# Side-chain requirements of a minibinder against Serralysin C

The site studied on Serralysin C poses a problem of mixed chemistry. Nonpolar side chains, exposed backbone groups and a cluster of carboxylates lie close together, and a binder must cover the first without leaving the others short of polar partners. A helical minibinder of 65 residues was varied against this surface. All structures and binding outcomes described here were computed predictions, and none was measured.

Target sequence: MSSIESLPTGGTWTHPENSPPTLRGTDQRERLEAKRGEPSVLIGGGGADQLVGRQGENIFKYEKSTDSLSDDPDTLLNFNPKEDEIDVSGVLKDNNISAINIQSGPPVEVGDVQLTHEFGVSTLNIKVNPEGPNFSVRVDGVHLLPQHINFFHSD

Starting binder: MSKAEQIRYHYTQLVIKVIAILARLERKKRREGNLSPEEILKYFKLIEKQIKNFIKQVEEVLAQQ

The predicted pose of the binder on its target:
């Protein structure tokens, strides 16, 4: 199958007081690359983005379910299962989801979280609404496990 | 599904969630160095919430007719 097509590099860096350097995209399809050698937070925004990890601990953060939908999801590249995390706590909070069920089968009820790994790609799917597409993220080259994901909003 | 099977399912969910919280704590420690007692407490409060949810689920199963 063909290689992943490159998207325009984008995003705006900020340095929040109590967070690593943060790269925030727009609602367009963009490529966001983490900083090399230090922690980074990547927030793609809308549109199906490519979020690229680098050396350093990367947090791939999602604030709204519409930022990555199952019919056109983000793809995470160079995810490091020892250091990186996918933060979906904002998606769960935004949709008032207080209880989840982590499973391999297709989501049936709101709060069902499916993790699959096929042909070298992991897929995270979360049913966040009774109807419509799921929140979804694809992770290239990694067998994604629940420990790689932050479901819980602590603030 | 028997009461025992339902409780085992909820136990499995609890274990998965606690492991995820602890993994997040370890990643935060690597990123930022040693955490303050207040930051560590936040993670254990998240674990406490999962345990309370589990107990409630068990109580509901035990109350089935």
């Amino acid at each position: 199958m063909s290689s992943i097509e490159s998207l325009p590099t984008g995003g705006t860096w900020t340095h929040p007081e109590n967070s690593p350097p943060t790269l925030r995209g727009t609602d367009q399809r963009e490529r966001l690359e983490a900083k090399r050698g230090e922690p980074s937070v990547l927030i793609g925004g809308g549109g199906a983005d490519q979020l690229v990890g680098r050396q350093g601990e990367n947090i791939f953060k999602y604030e709204k379910s519409t930022d990555s939908l199952s019919d056109d999801p983000d793809t995470l590249l160079n995810f490091n299962p020892k250091e990186d995390e996918i933060d979906v706590s904002g998606v769960l909070k935004d949709n008032n989801i207080s209880a989840i069920n982590i499973q391999s089968g297709p989501p049936v009820e709101v709060g069902d979280v499916q993790l699959t790994h096929e042909f070298g790609v992991s897929t995270l799917n979360i049913k966040v609404n009774p109807e419509g597409p799921n929140f979804s993220v694809r992770v290239d080259g990694v067998h994604l496990l629940p420990q790689h994901i932050n479901f819980f909003h602590s603030d | 599904m028997s009461k025992a099977e339902q409780i085992r399912y909820h136990y499995t969910q609890l274990v998965i969630k606690v492991i995820a919280i602890l993994a997040r704590l370890e990643r935060k420690k690597r990123r930022e160095g040693n955490l303050s007692p207040e930051e560590i407490l936040k993670y254990f409060k998240l674990i406490e919430k999962q345990i309370k949810n589990f107990i409630k689920q068990v109580e509901e199963v035990l109350a089935q007719q």

In the starting model, the binder's first helix made most of the contacts. Its Gln13, Ile16 and Lys17 lay against the target segment from Ile100 to Ile102, while Arg27, Arg30 and Arg31 faced the acidic region around target Glu57 and Glu85. Both binder helices touched target Phe152. Each variant was made from, and compared with, the best design up to that point, termed the working design.

## 1. K17R

The K17R variant scored far below the starting design. Like lysine, Arg17 hydrogen-bonded to the backbone of target Ile100 and packed against Ile100 and Phe152, and binder Arg31 even gained a salt bridge to target Glu85. These contacts did not explain the drop, and the mutation was discarded.

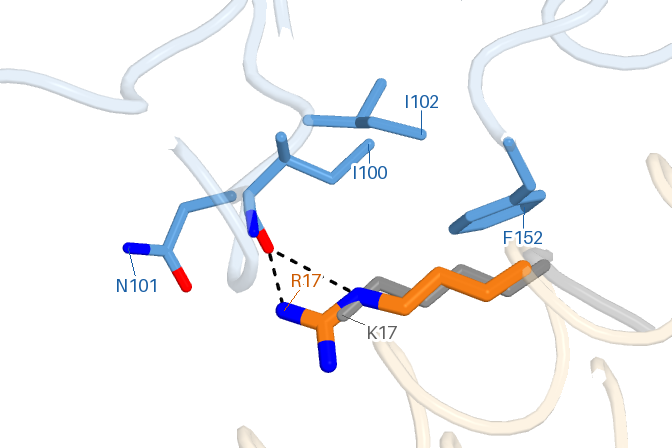
K17R beside target Ile100, Asn101, Ile102 and Phe152, with the old side chain gray, the new one orange and target residues blue. Here and below, any dashes link polar atoms that lie close in one sampled model; a bond that most other predictions lack is treated as absent in the text.

## 2. A20Q, I21Y and R31Y

Together, A20Q, I21Y and R31Y were predicted to be very harmful, and no reliable binding arrangement emerged. Binder Ala20 had grazed target Pro146, Gln147 and Ile149, Ile21 had rested on Phe152, and Arg31 had lain against Pro39, Glu57 and Ile59. Crowding at positions 20 and 21 or the loss of charge at 31 could have been responsible.

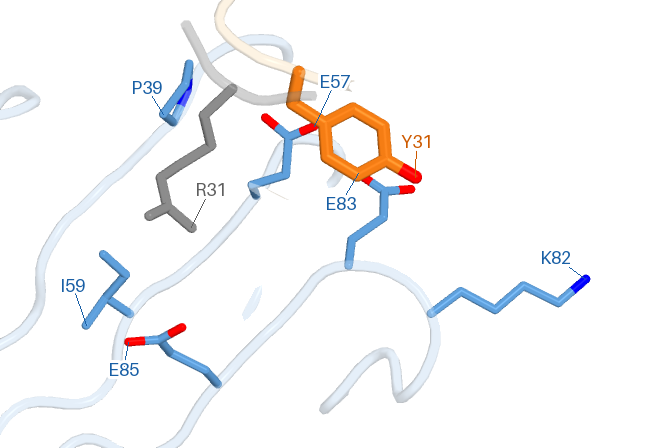
R31Y, laid onto the earlier pose, with target Glu57, Ile59 and Glu85.

## 3. I19Q

I19Q was predicted to be harmless, scoring about level with the working design. Binder Ile19 had only brushed target Gln147, and glutamine made no lasting contact, which suggested a peripheral position. Isoleucine was retained.

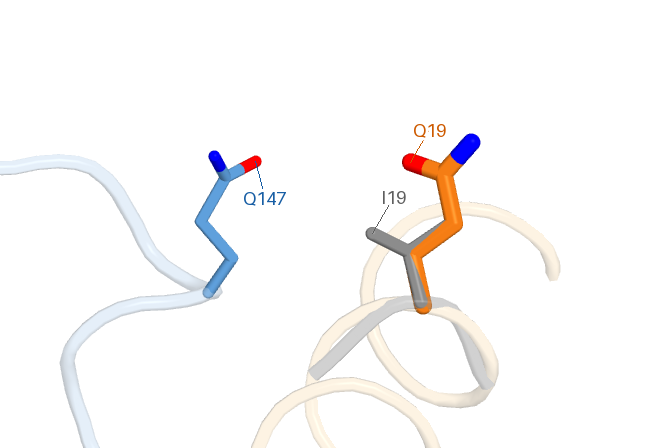
I19Q near target Gln147.

## 4. R24A

R24A was predicted to stabilize the complex and gave a new working design. Binder Arg24 had hydrogen-bonded to target Asn150 and the backbone of Phe152, whereas alanine simply packed on Asn150. Elsewhere, binder Arg31 gained a salt bridge to target Glu85, and binder Gln50 left Phe152. The lost hydrogen bonds may not have repaid the cost of confining a flexible, charged side chain and stripping away its water.

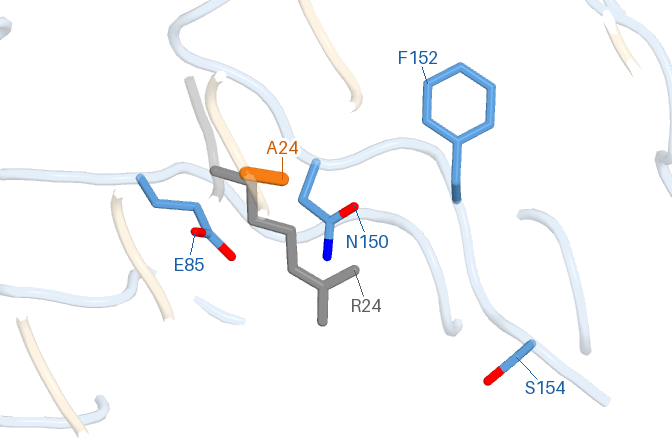
R24A with target Glu85, Asn150, Phe152 and Ser154.

## 5. R31P

With R31P, the binder scored below the working design. Arg31 had packed on target Glu57 and Ile59 and paired with Glu85, but proline scarcely reached Glu57. Binder Gln50 returned to target Phe152, apparently without making up the loss. Because proline also lacks the amide hydrogen that helices rely on, the backbone may have suffered too.

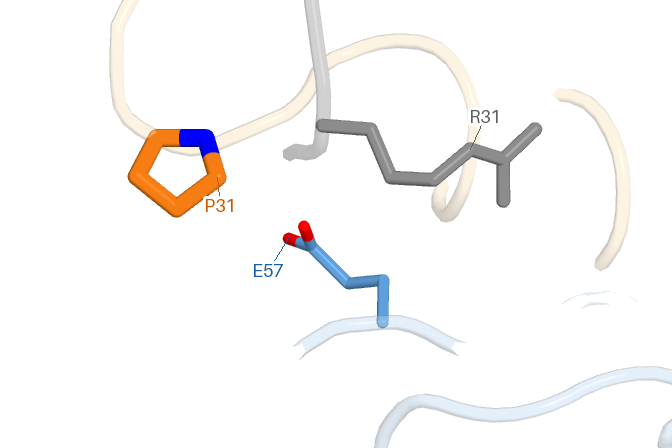
R31P near target Glu57, with the old binder laid onto the new pose.

## 6. K17L and A24L

The pair K17L and A24L was predicted to be helpful, and both mutations were carried forward. Binder Leu17 gave up lysine's hydrogen bond to the target Ile100 backbone but packed on Ile102 as well as Ile100 and Phe152. Leu24 kept the contact with target Asn150, and binder Ala20 settled against Phe152. Better burial of nonpolar surface was a plausible cause, although the contributions of the two leucines could not be separated.

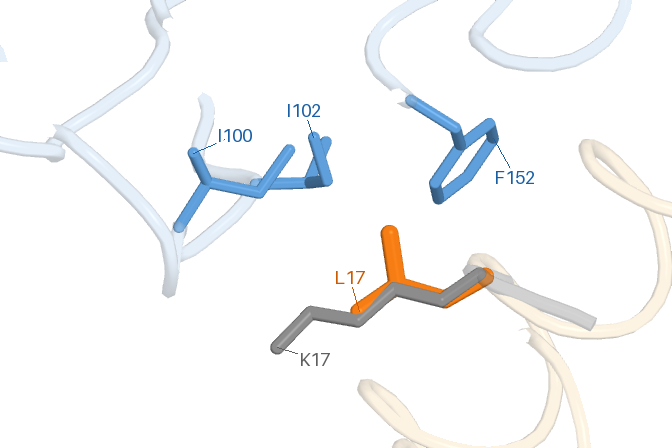
K17L among target Ile100, Ile102 and Phe152.

## 7. Y9H and R27K

Combining Y9H with R27K was predicted to destabilize the complex, so neither was kept. Binder Arg27 had formed a salt bridge with target Glu85 and a hydrogen bond to the Gln147 backbone. Lysine instead packed on Glu83 and bonded to the Asp84 backbone. His9, replacing a tyrosine that had made only glancing contact, hydrogen-bonded to target Asn101, as did binder Gln13, while Leu17 lost touch with target Ile102. The result suggested, without proving, that arginine's reach and branched head mattered at position 27.

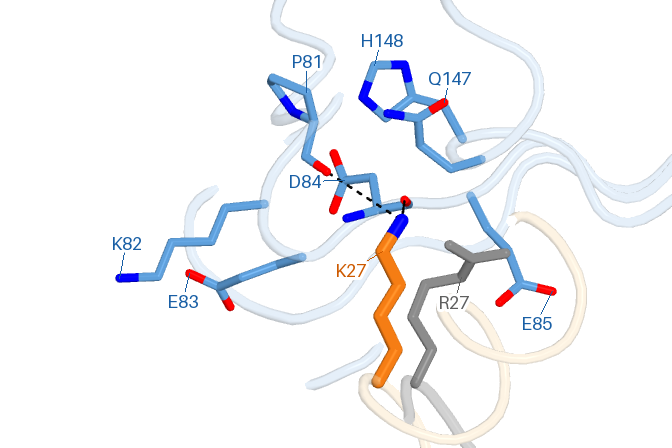
R27K with target Glu83, Asp84, Glu85 and Gln147.

## 8. I16M, L17M and R27Q

The variant carrying I16M, L17M and R27Q scored far below the working design and could not be placed on the target with confidence. Flexible methionines replaced the branched side chains that had covered target Ile100, Ile102, Pro146 and Phe152, and neutral glutamine could not form the salt bridge to Glu85. Either kind of change might have caused the decline.

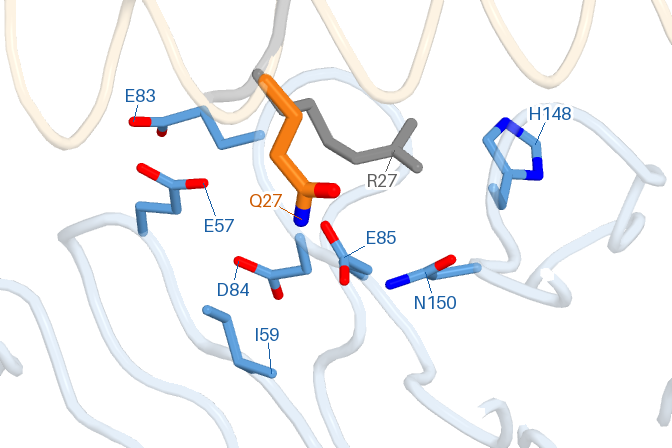
R27Q, laid onto the earlier pose, with target Glu83, Asp84 and Glu85.

## 9. R30Q and R31I

A large destabilization was predicted for R30Q with R31I, and the binder's position became uncertain. Arg30 had only skimmed target Glu57, Lys82 and Glu83, whereas Arg31 had paired with Glu85. Removing both positive charges probably left the helix poorly matched to this acidic region.

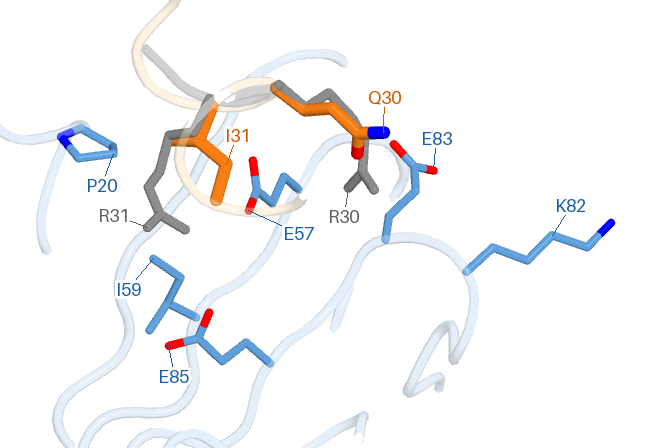
R30Q and R31I, laid onto the earlier pose, with target Glu57, Ile59, Glu83 and Glu85.

## 10. Y11F, Q13N and N53I

Y11F, Q13N and N53I together scored above the working design and were all adopted. Binder Gln13 had hydrogen-bonded to the backbone of target Ile102. The shorter asparagine bonded to the backbones of both Ile100 and Ile102 while still packing on Asn101, restoring a partner that Ile100 had lost with Lys17.

On the second helix, Ile53 packed on target Ser98 and Ala99, where asparagine had made no stable contact. Binder Lys49 gained hydrogen bonds to target Ser98 and the His153 backbone, and Gln50 met Phe152 again. Position 11 stayed off the interface. The contacts pointed to positions 13 and 53, but no mutation was tested alone.

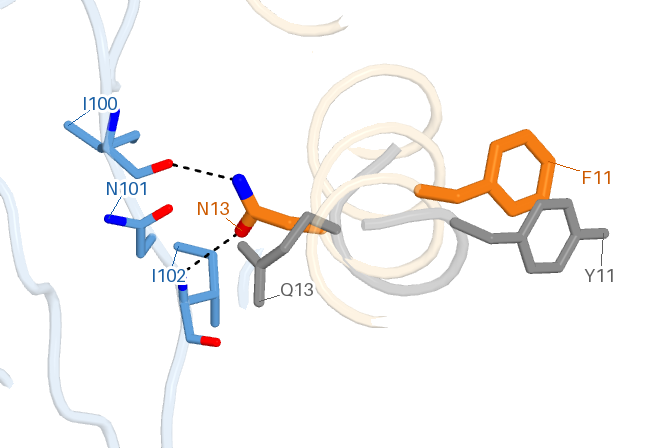
Q13N and Y11F, shown with target Ile100, Asn101 and Ile102.

## 11. I16P, R27K and R31E

The combination of I16P, R27K and R31E was predicted to be severely harmful and yielded no dependable model of the complex. Proline could have disrupted the helix where Ile16 had met target Ile102 and Pro146, and Glu31 would have brought negative charge toward Glu57 and Glu85. Lys27 had already appeared in a lower-scoring variant, so all three mutations were suspect.

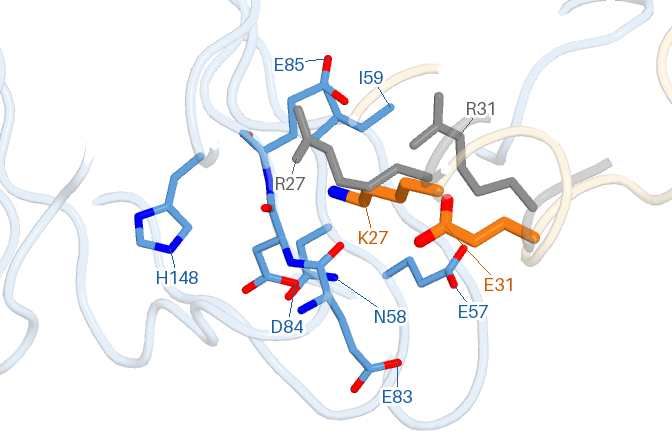
R27K and R31E, laid onto the earlier pose, with target Glu57, Ile59 and Glu85.

## 12. L17I

L17I scored below the working design and was dropped. Isoleucine still packed on target Ile100 and Phe152 but no longer on Ile102. Binder Arg30, Lys49 and Gln50 also lost contacts with target Glu57, His153 and Phe152, respectively. Since the two side chains are isomers, shape was the likely cause, with leucine's branch, farther from the backbone, fitting this patch better.

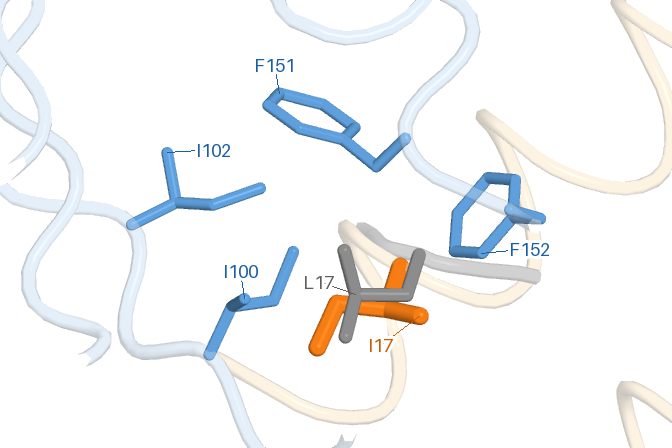
L17I with target Ile100, Ile102, Phe151 and Phe152.

## 13. I21F and R27Y

Introducing I21F and R27Y was predicted to destabilize the complex greatly, leaving no well-defined binding mode. Phenylalanine may have been too bulky where binder Ile21 had met target Phe152, and tyrosine offered no charge to Glu85. Their separate effects remained unknown.

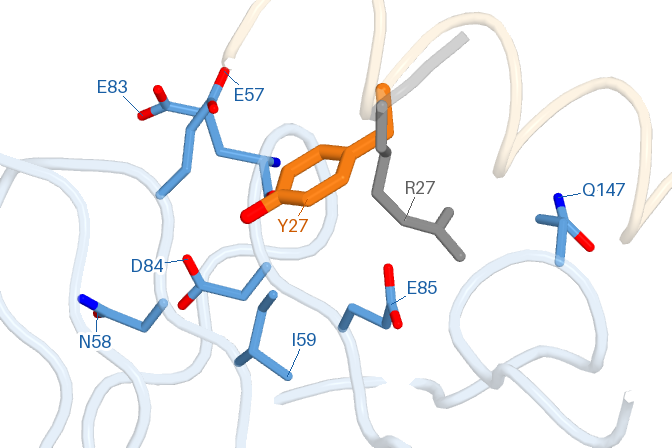
R27Y, laid onto the earlier pose, with target Glu83, Asp84, Glu85 and Gln147.

## 14. Y9L, R30K and R31K

Y9L, R30K and R31K were jointly predicted to be neutral, and the working design stood. Leu9 lost tyrosine's packing on target Asn101. Lys30 lost all of arginine's contacts, including a salt bridge to Glu57 and a hydrogen bond to the Lys82 backbone. Lys31 still packed on Glu57 and Ile59 but no longer paired with Glu85. Retaining positive charge here may have mattered more than any particular salt bridge.

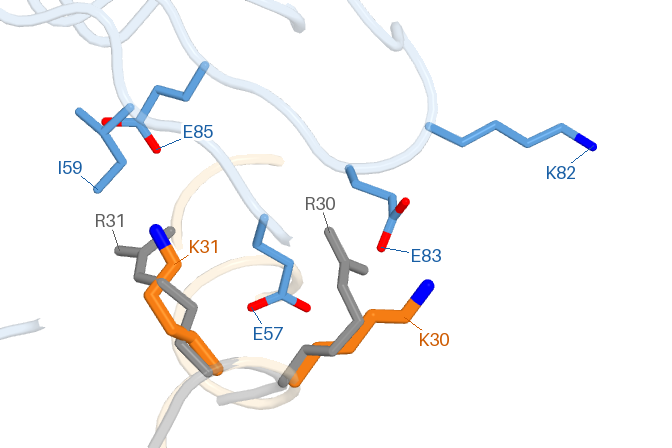
R30K and R31K with target Glu57, Ile59, Lys82 and Glu85.

## 15. I16S, R31S and I53V

The variant with I16S, R31S and I53V scored far below the working design, and the binder shifted on the target. Ser16 kept Pro146 and bonded to the Gln147 backbone but lost Ile102. Ser31 made no persistent contact, and Val53 moved from Ser98 and Ala99 to Asn101. Binder Tyr9 gained contacts with target Gln103 and Ser104, but Asn13 lost its backbone hydrogen bonds and Leu17 left Phe152. The smaller side chains together seemed unable to hold the helix in register.

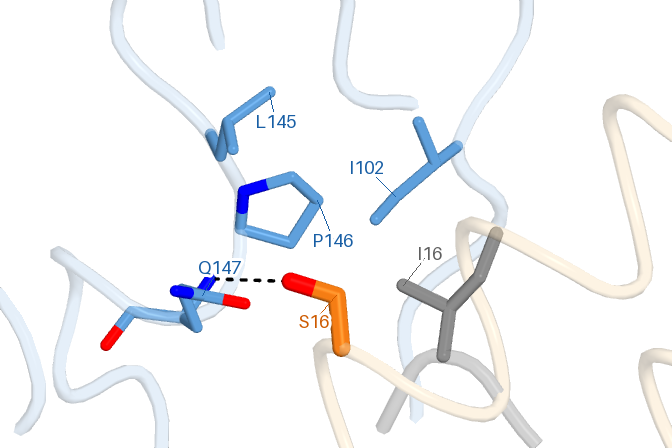
I16S with target Ile102, Leu145, Pro146 and Gln147.

## 16. N13L, I21R and Q50V

N13L, I21R and Q50V were predicted to be strongly harmful in combination, and no credible complex was obtained. Leucine's side chain could not reproduce the hydrogen bonds from Asn13 to the target backbone. Arg21 would have introduced a charge beside target Phe152, and Val50 shortened another side chain that had touched that ring. No single cause could be assigned.

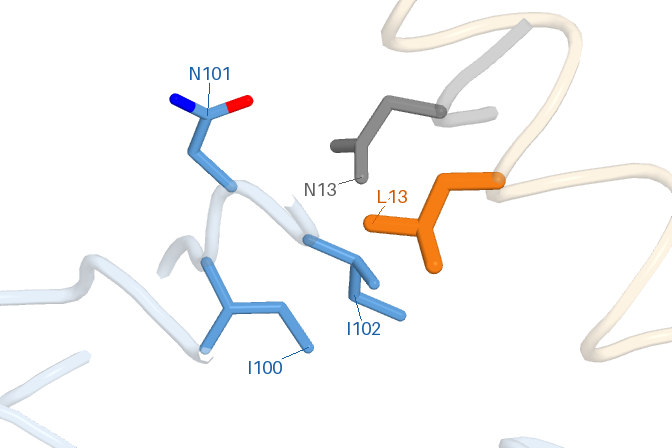
N13L with target Ile100, Asn101 and Ile102.

## The final design and the requirements of the site

Variant 10 was the best overall. It differed from the start by Y11F, Q13N, K17L, R24L and N53I, scored far above it, and had a confidently predicted interface.

Final binder: MSKAEQIRYHFTNLVILVIAILALLERKKRREGNLSPEEILKYFKLIEKQIKIFIKQVEEVLAQQ

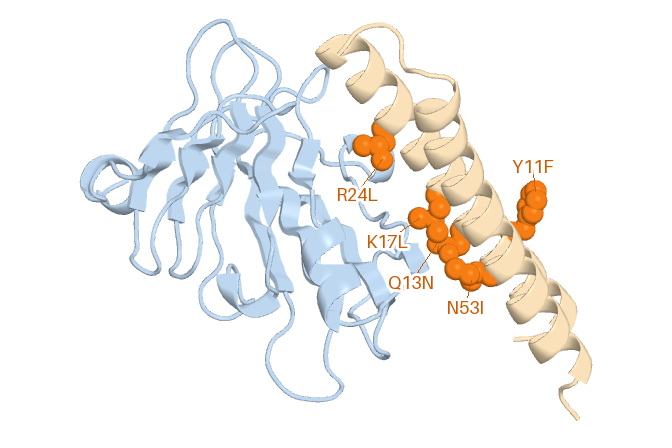
The whole final complex, with the target pale blue, the binder pale orange and side chains that differ from the start as orange spheres.

The predictions favored a nonpolar core of binder Ile16, Leu17, Ala20 and Ile21 over target Ile100, Ile102, Pro146 and Phe152. Leucine was preferred to isoleucine at position 17, and alanine to arginine at 24, where leucine was later accepted against target Asn150. The best design also placed a short amide, Asn13, against the exposed target backbone and a nonpolar Ile53 on Ser98 and Ala99, though these were supported only as part of a group.

At the acidic end, the predictions favored Arg27 facing target Glu85 and positive charge at positions 30 and 31, where lysines were tolerated. Position 19 accepted a polar residue. The changes to avoid were arginine at 17, proline in the contacting helix and, on the weaker evidence of combined mutations, any replacement of Ile16 or Arg27, bulky residues at 21, and neutral or acidic residues at 31.